Engineer: The target is a pentatricopeptide repeat-containing protein from Pentapetalae: MLTFGKKKLIGGVEKLFSDLIKEGLQPDTRAYTELIGAYLKVDRIDKAMETYELMKASGCIPDELTLTIMIRNLESAGRDELSAIIKNDCAQYLDYPNKFLNEVARKYVSS

The starting minibinder is: SEVEDLEEYIEMLKEELIEAIMEFREFRREARRREGAGGSPEERRERRRRLRELYRKIMALFVEFLRAAEALEEEEEREEEEEQ

Backbone model:
């Protein structure tokens, strides 16, 4: 069963991530973005949001890739309240947040 | 099989990652002891360089591990669909 296998693999990811944090090995932006993507891939939105907040708290700046995958996946899952949090953050991190948000919205409707 | 190959690769990455983390911890502990005993600026600079190298290796292994884990999930889903 894929669900059981997904839980086992995510457990391994979480253990290794915990080990990194315990040793003071702060992930960089790429590592955080990959971890967020992994959680979104297995539909663990709660952990993806937790990881995103940890990324910000640690001083890692979300980039356009991080913000795009968060917005797309949260809206695809019907979690517009969470997507709104991400969209509000764009003004803090991007030079042209409205242009970015228009581009993200356009890709959703142009397909 | 491709699933078995990916599982083996993931285990190898986990082992390398754990070893690198342990190496980082041990080197940092040793570096702290030597700072307490006094050291030259060149020695401190070399120790910091080595720690940065270990950090980069660890982050690369972690990212590769995450990508391999994602690939394994995709391959398992493909094989399950083919069995149905």
């Amino acid at each position: 069963m894929l669900t059981f296998g997904k839980k086992k693999l995510i457990g391994g990811v979480e253990k290794l991530f915990s080990d990194l944090i315990k040793e003071g090995l702060q992930p960089d932006t790429r590592a955080y973005t990959e971890l967020i993507g992994a959680y979104l891939k297995v539909d663990r939105i709660d952990k993806a949001m937790e990881t995103y907040e940890l990324m910000k708290a640690s001083g890692c700046i979300p980039d356009e890739l991080t913000l795009t995958i968060m917005i797309r996946n949260l809206e695809s899952a019907g979690r517009d309240e969470l997507s709104a949090i991400i969209k509000n953050d764009c003004a803090q991190y991007l030079d042209y947040p409205n242009k970015f948000l228009n581009e993200v919205a356009r890709k959703y409707v142009s397909s | 099989s491709e699933v078995e190959d990916l599982e083996e690769y993931i285990e190898m990455l986990k082992e390398e990652l754990i070893e690198a983390i342990m190496e980082f911890r041990e080197f940092r502990r040793e570096a702290r002891r030597r700072e307490g005993a006094g050291g030259s600026p060149e020695e401190r600079r070399e120790r910091r360089r080595r720690l940065r190298e270990l950090y980069r290796k660890i982050m690369a292994l972690f990212v590769e591990f995450l990508r391999a884990a994602e690939a394994l999930e995709e391959e398992e889903e493909r094989e399950e669909e083919e069995e149905q």

Analyst: Every structure and binding verdict here is a prediction from a modeled interface, not a measurement.

Engineer: The first candidate is Y55N+L66V. Binder Y55 rests on target L25 and hydrogen-bonds to the Q26 backbone, while binder L66 touches target V13, E34 and L35. Predict the consequence for target engagement.

Analyst: Probably stronger engagement, so both swaps carry forward. N55 keeps the old contacts and also leans on target Q26, while V66 gives up target L35. Binder I58 and F62 now reach target L20 and V13, respectively. Smaller side chains may let the second helix settle closer, though neither swap can be credited alone.

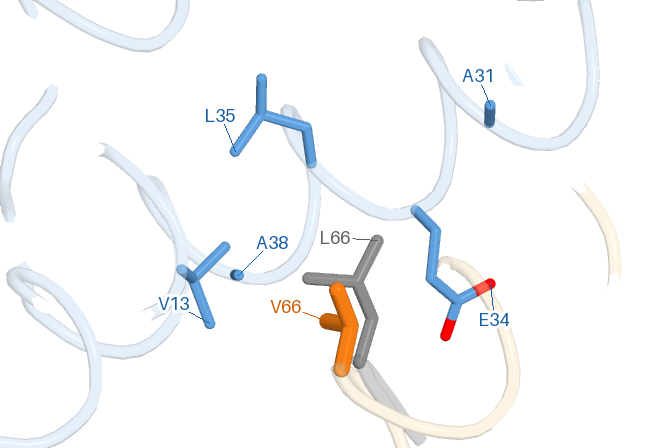
L66V is shown with the old side chain gray, the new one orange, and target V13, A31, E34, L35 and A38 blue. Here and below, any dashes link polar atoms that lie close in one sampled model; the text follows the consensus of the predictions, so the two can differ.

Engineer: Binder V63 touches target R30, A31 and E34. Binder E73 lies against target K6 and L9, hydrogen-bonding to the K6 backbone. So if I introduce V63A+E73I, does binding go down?

Analyst: No, it's predicted to hold steady, and neither swap is kept. A63 retains only target R30, while I73 trades the hydrogen bond for contact with target K41. Binder E64 gains a salt bridge to target R30, so gains and losses may cancel.

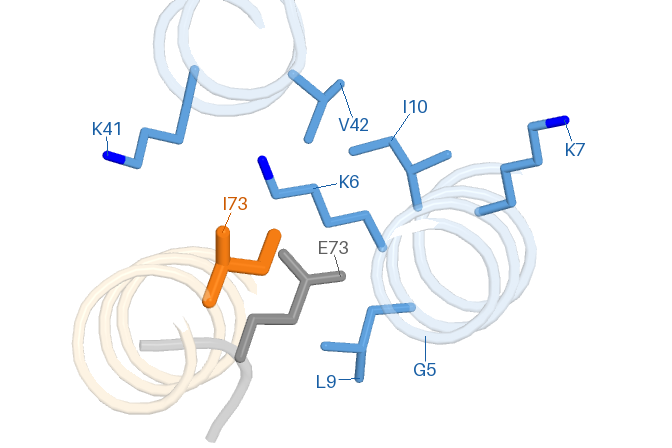
E73I is shown among target K6, L9, I10, K41 and V42.

Engineer: Binder R67 and E74 form salt bridges with target E34 and K41, respectively. Would R67A+E74T make the binder better?

Analyst: Probably not; it looks unchanged. A67 only grazes target E34, and T74 has no lasting contact. These bridges may be worth little, as is common where water competes for the charges.

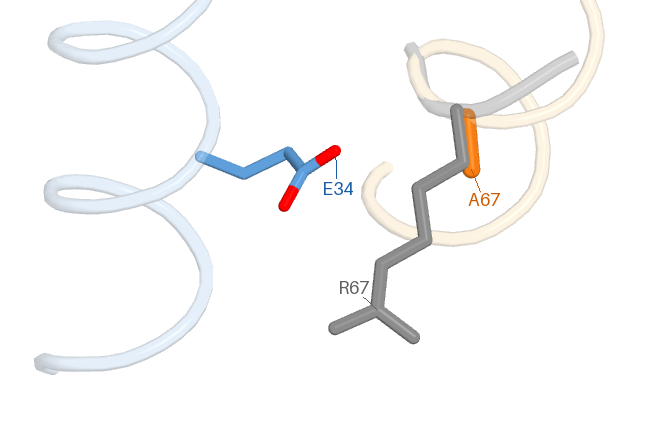
R67A is shown beside target E34.

Engineer: Binder M59 touches target L20, Q26 and P27, and binder F62 sits among target V13, L16, F17, L20 and A31. Before I put M59W+F62Y on the order sheet, does it hurt binding?

Analyst: No, it's essentially neutral in the prediction. W59 spreads onto target F17, I21, L25 and A31 and hydrogen-bonds to the Q26 backbone. Y62 hydrogen-bonds to the target's V13 backbone but loses A31. The patch seems to accept larger aromatics without rewarding them.

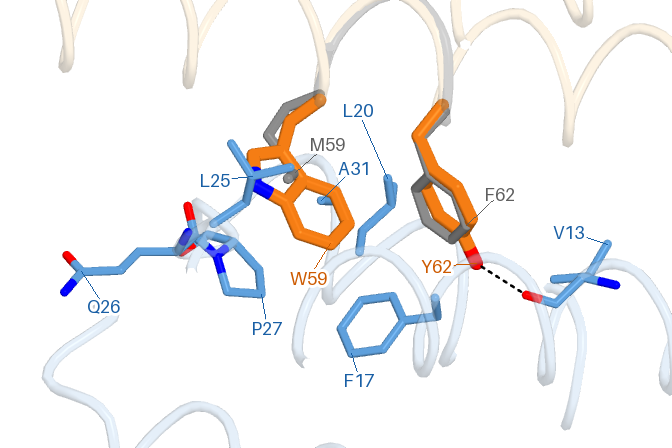
M59W+F62Y is shown with target V13, F17, L20, L25, Q26, P27 and A31.

Engineer: Binder R28 hydrogen-bonds to the target's E23 backbone, and binder R67 pairs with target E34, near the like-charged R30. What does R28I+R67K do to engagement?

Analyst: Probably nothing. I28 loses steady contact, and K67 touches target E34 without a salt bridge. Neither arginine's polar link appears essential.

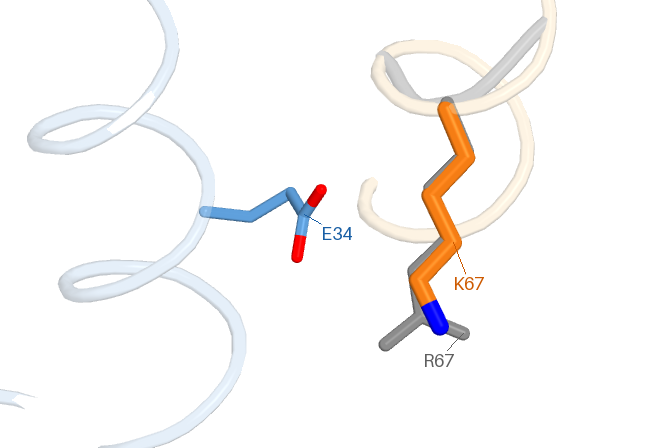
R67K is shown next to target E34.

Engineer: Binder A69 touches target L9, while binder E76 has no steady partner. If I introduce A69R+E76A, does binding drop?

Analyst: No, it's expected to stay level. R69 still meets target L9, perhaps through the nonpolar stem of its side chain, and A76 remains out of contact.

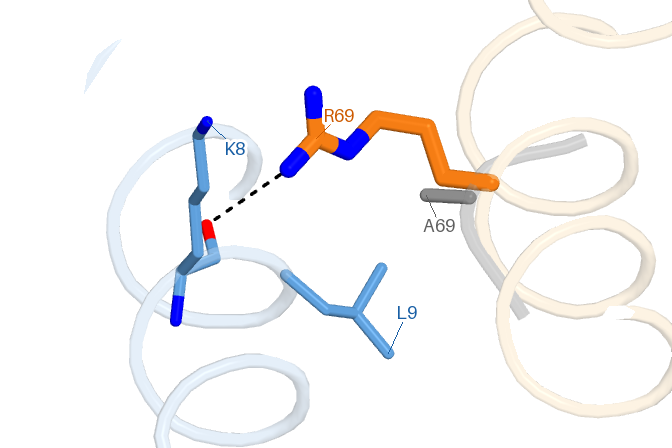
A69R is shown near target K8 and L9.

Engineer: Binder I58 lies on target L20 and L25, and binder E73 still contacts target K6 and L9. Would I58V+E73D be an improvement?

Analyst: Probably not; predicted binding is about the same. V58 keeps both leucines, while the shorter D73 touches only target L9. The hydrogen bond to the target's K6 backbone again seems dispensable.

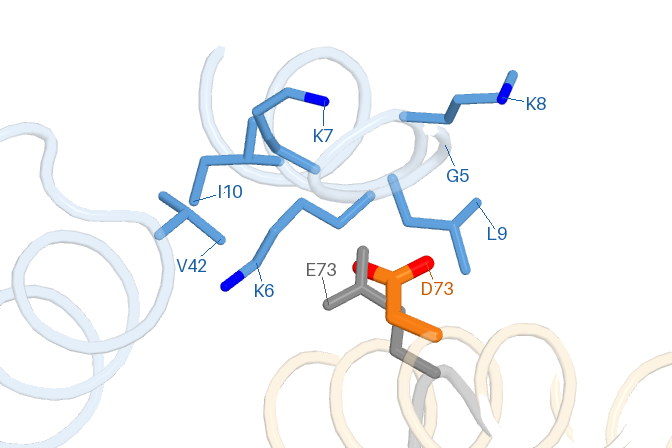
E73D is shown with target G5 through I10 and V42.

Engineer: Take those same residues and contacts, but with I58T+E73I. Before I order it, does it hurt binding?

Analyst: No, it's actually predicted to help. This becomes the best design so far, with Y55N+L66V retained. T58 touches only target L25, while I73 meets target K6, L9 and K41. On the binder's first helix, I18 gains target L16 and I21 gains target L25. Isoleucine plausibly suits the leucine and the lysines' hydrocarbon stems. But E73I gives no gain alongside V63A, so the credit belongs to the pair.

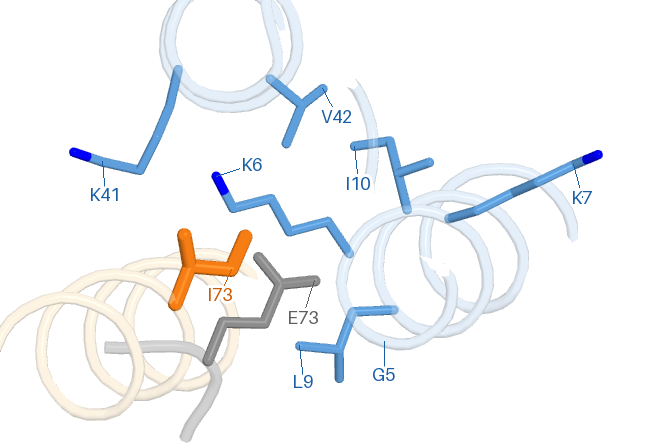
E73I is shown against target K6, L9, I10, K41 and V42.

Engineer: In that design, binder R67 still bridges to target E34, and binder E74 to target K41. Predict the consequence of R67K+E74N.

Analyst: Probably no change in engagement. Both bridges go, but N74 hydrogen-bonds to target K41 and binder E77 picks up a bridge to that lysine, which may compensate.

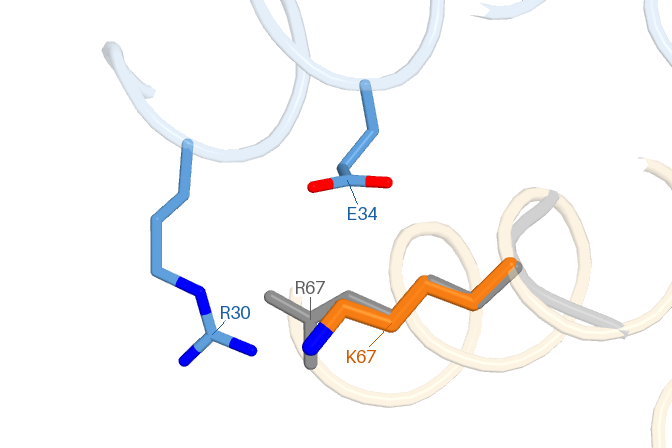
R67K is shown with target R30 and E34.

Engineer: Binder E70 touches target A38 and K41, hydrogen-bonds to the A38 backbone, and sits near the like-charged E34. Binder E74 pairs with target K41. If I reverse both charges with E70R+E74R, does binding go down?

Analyst: No, modeled binding holds steady. R70 bridges to target E34 and lies over G37 and A38, while R74 hardly reaches target K41. Binder E77 again bridges to that lysine, so the charges seem able to find new partners.

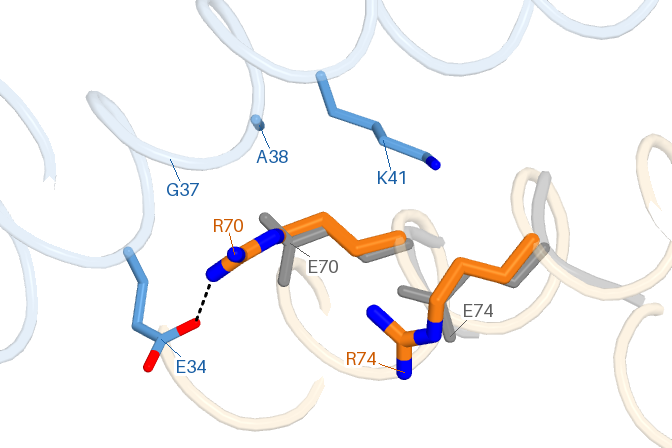
E70R+E74R is shown with target E34, G37, A38 and K41.

Engineer: Binder R67 pairs with target E34, and binder E77 with target K6. Would R67I+E77M make the binder better?

Analyst: Probably not; it looks level with the best design so far. I67 still rests on target E34, and M77 just brushes target K6 and K41. These bridges also appear to contribute little.

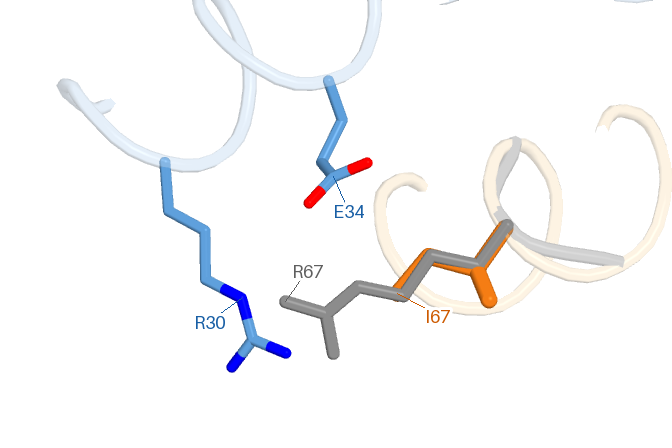
R67I is shown beside target R30 and E34.

Engineer: Binder F24 covers the target's loop at G24 and L25, and binder E74 bridges to target K41. Before F24Y+E74D goes on the order sheet, does binding suffer?

Analyst: No, the computed effect is essentially neutral. Y24 covers the same loop residues and D74 keeps the bridge, so preserving the ring and the charge is presumably enough.

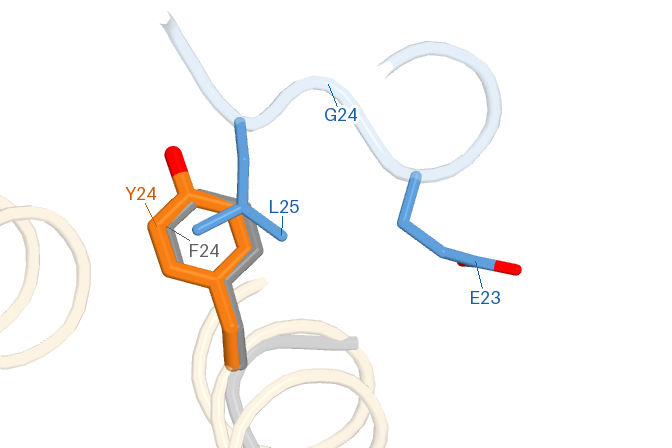
F24Y is shown with target E23, G24 and L25.

Engineer: Binder I18 touches target L16, and binder V63 meets target R30, A31 and E34. What do you predict for I18E+V63A?

Analyst: Probably unchanged engagement. E18 only skims target L16, and A63 keeps just target R30. The bridge from binder E64 to target R30 reappears and may offset the lost packing.

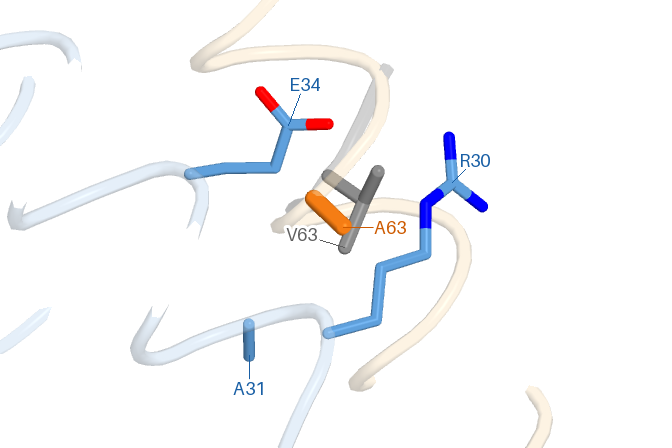
V63A is shown facing target R30, A31 and E34.

Engineer: Binder F62 now nestles among target V13, F17, L20 and L35, while binder E74 pairs with target K41. So if I introduce F62R+E74L, does binding go down?

Analyst: Yes, predicted binding drops sharply, and the binder shifts on the target. R62 bridges to target E14 and still touches F17 and L35, but loses V13 and L20. L74 has no steady contact. Since several other swaps at binder position 74 are tolerated, the likelier cause is placing a charge in the hydrophobic patch, though that swap isn't tested alone.

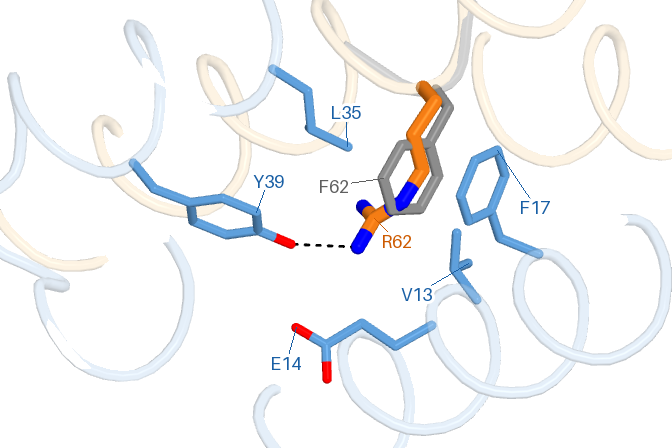
F62R is shown with target V13, E14, F17, L35 and Y39, with the old binder overlaid on the new pose.

Engineer: Binder R25 forms a salt bridge with target E23. Binder E70 contacts target A38 and K41, with a hydrogen bond to the A38 backbone. Would R25N+E70F make the binder better?

Analyst: Probably not; it looks worse. N25 makes only a hydrogen bond to target E23. F70 meets target I10, A38 and V42 but loses the backbone bond. Binder I18, N55 and F65 also lose target L16, L25 and G12, respectively. Either the missing bridge or the bulky ring could be unsettling the fit.

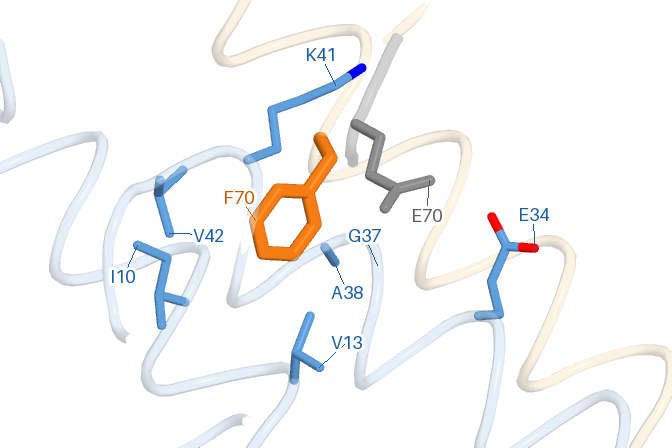
E70F is shown among target I10, E34, A38, K41 and V42.

Engineer: Back to binder R67 and E77, with their bridges to target E34 and K6. Before I order R67L+E77K, does it hurt binding?

Analyst: No, it's expected to be about neutral. L67 stays against target E34, and K77 makes no lasting contact. That again suggests neither bridge is needed.

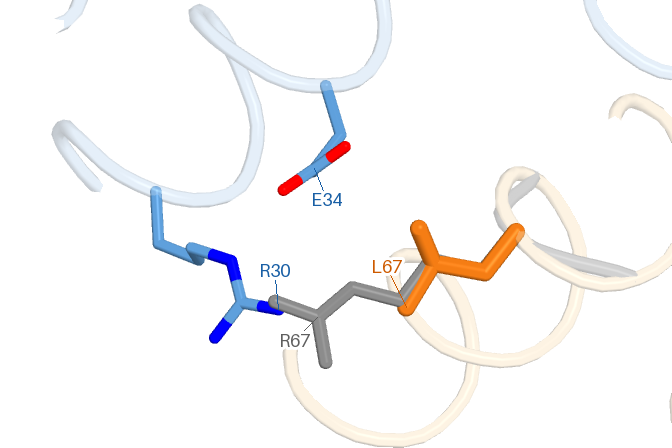
R67L is shown near target R30 and E34.

Engineer: Binder F24 lies over target G24 and L25, and binder A69 now only grazes target L9 and V13. Predict the consequence of F24L+A69T for engagement.

Analyst: Probably weaker engagement. L24 leaves those loop residues for target E23, although T69 makes fuller contact with target L9 and V13. Binder I18, I21 and M59 lose target L16, L25 and L20, respectively. Since tyrosine is tolerated at binder position 24, the loop may prefer a flat ring, but the branched threonine could also be disturbing the fit.

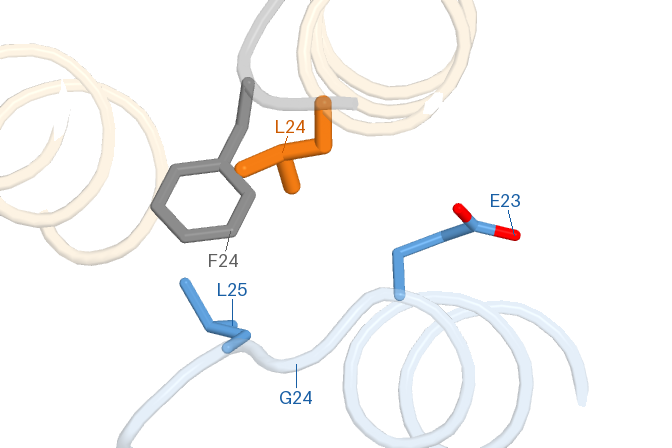
F24L is shown beside target E23, G24 and L25.

Engineer: Which design is best overall?

Analyst: The one carrying Y55N+I58T+L66V+E73I. It is predicted to bind far better than the start, with a confidently modeled interface: SEVEDLEEYIEMLKEELIEAIMEFREFRREARRREGAGGSPEERRERRRRLRELNRKTMALFVEFVRAAEALIEEEEREEEEEQ

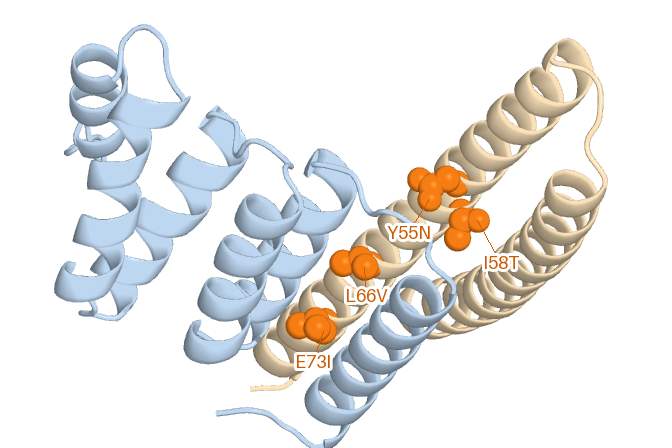
The final complex is shown with the target pale blue, the binder pale orange, and side chains that differ from the start as orange spheres.

Engineer: What does this target want from a binder?

Analyst: The predictions favor a hydrophobic center, with binder L17, I21, M59, F62 and F65 covering target V13, L16, F17, L20 and L25. They favor aromatic rings at binder position 62, in that center, and at position 24, over the target's loop. Tyrosine is tolerated at either.

The gains come in pairs. Binder N55, bonded to the target's Q26 backbone, comes with a compact V66 against target V13. Binder T58, on target L25, comes with a nonpolar I73 among target K6, L9 and K41. Binder positions 67, 74 and 77 accept varied side chains, and their individual salt bridges seem optional.

The predictions disfavor a charge at binder position 62, losing the ring at 24 while adding threonine at 69, and shortening R25 while putting phenylalanine at 70. Each warning rests on paired swaps, so blame for any single residue remains an inference.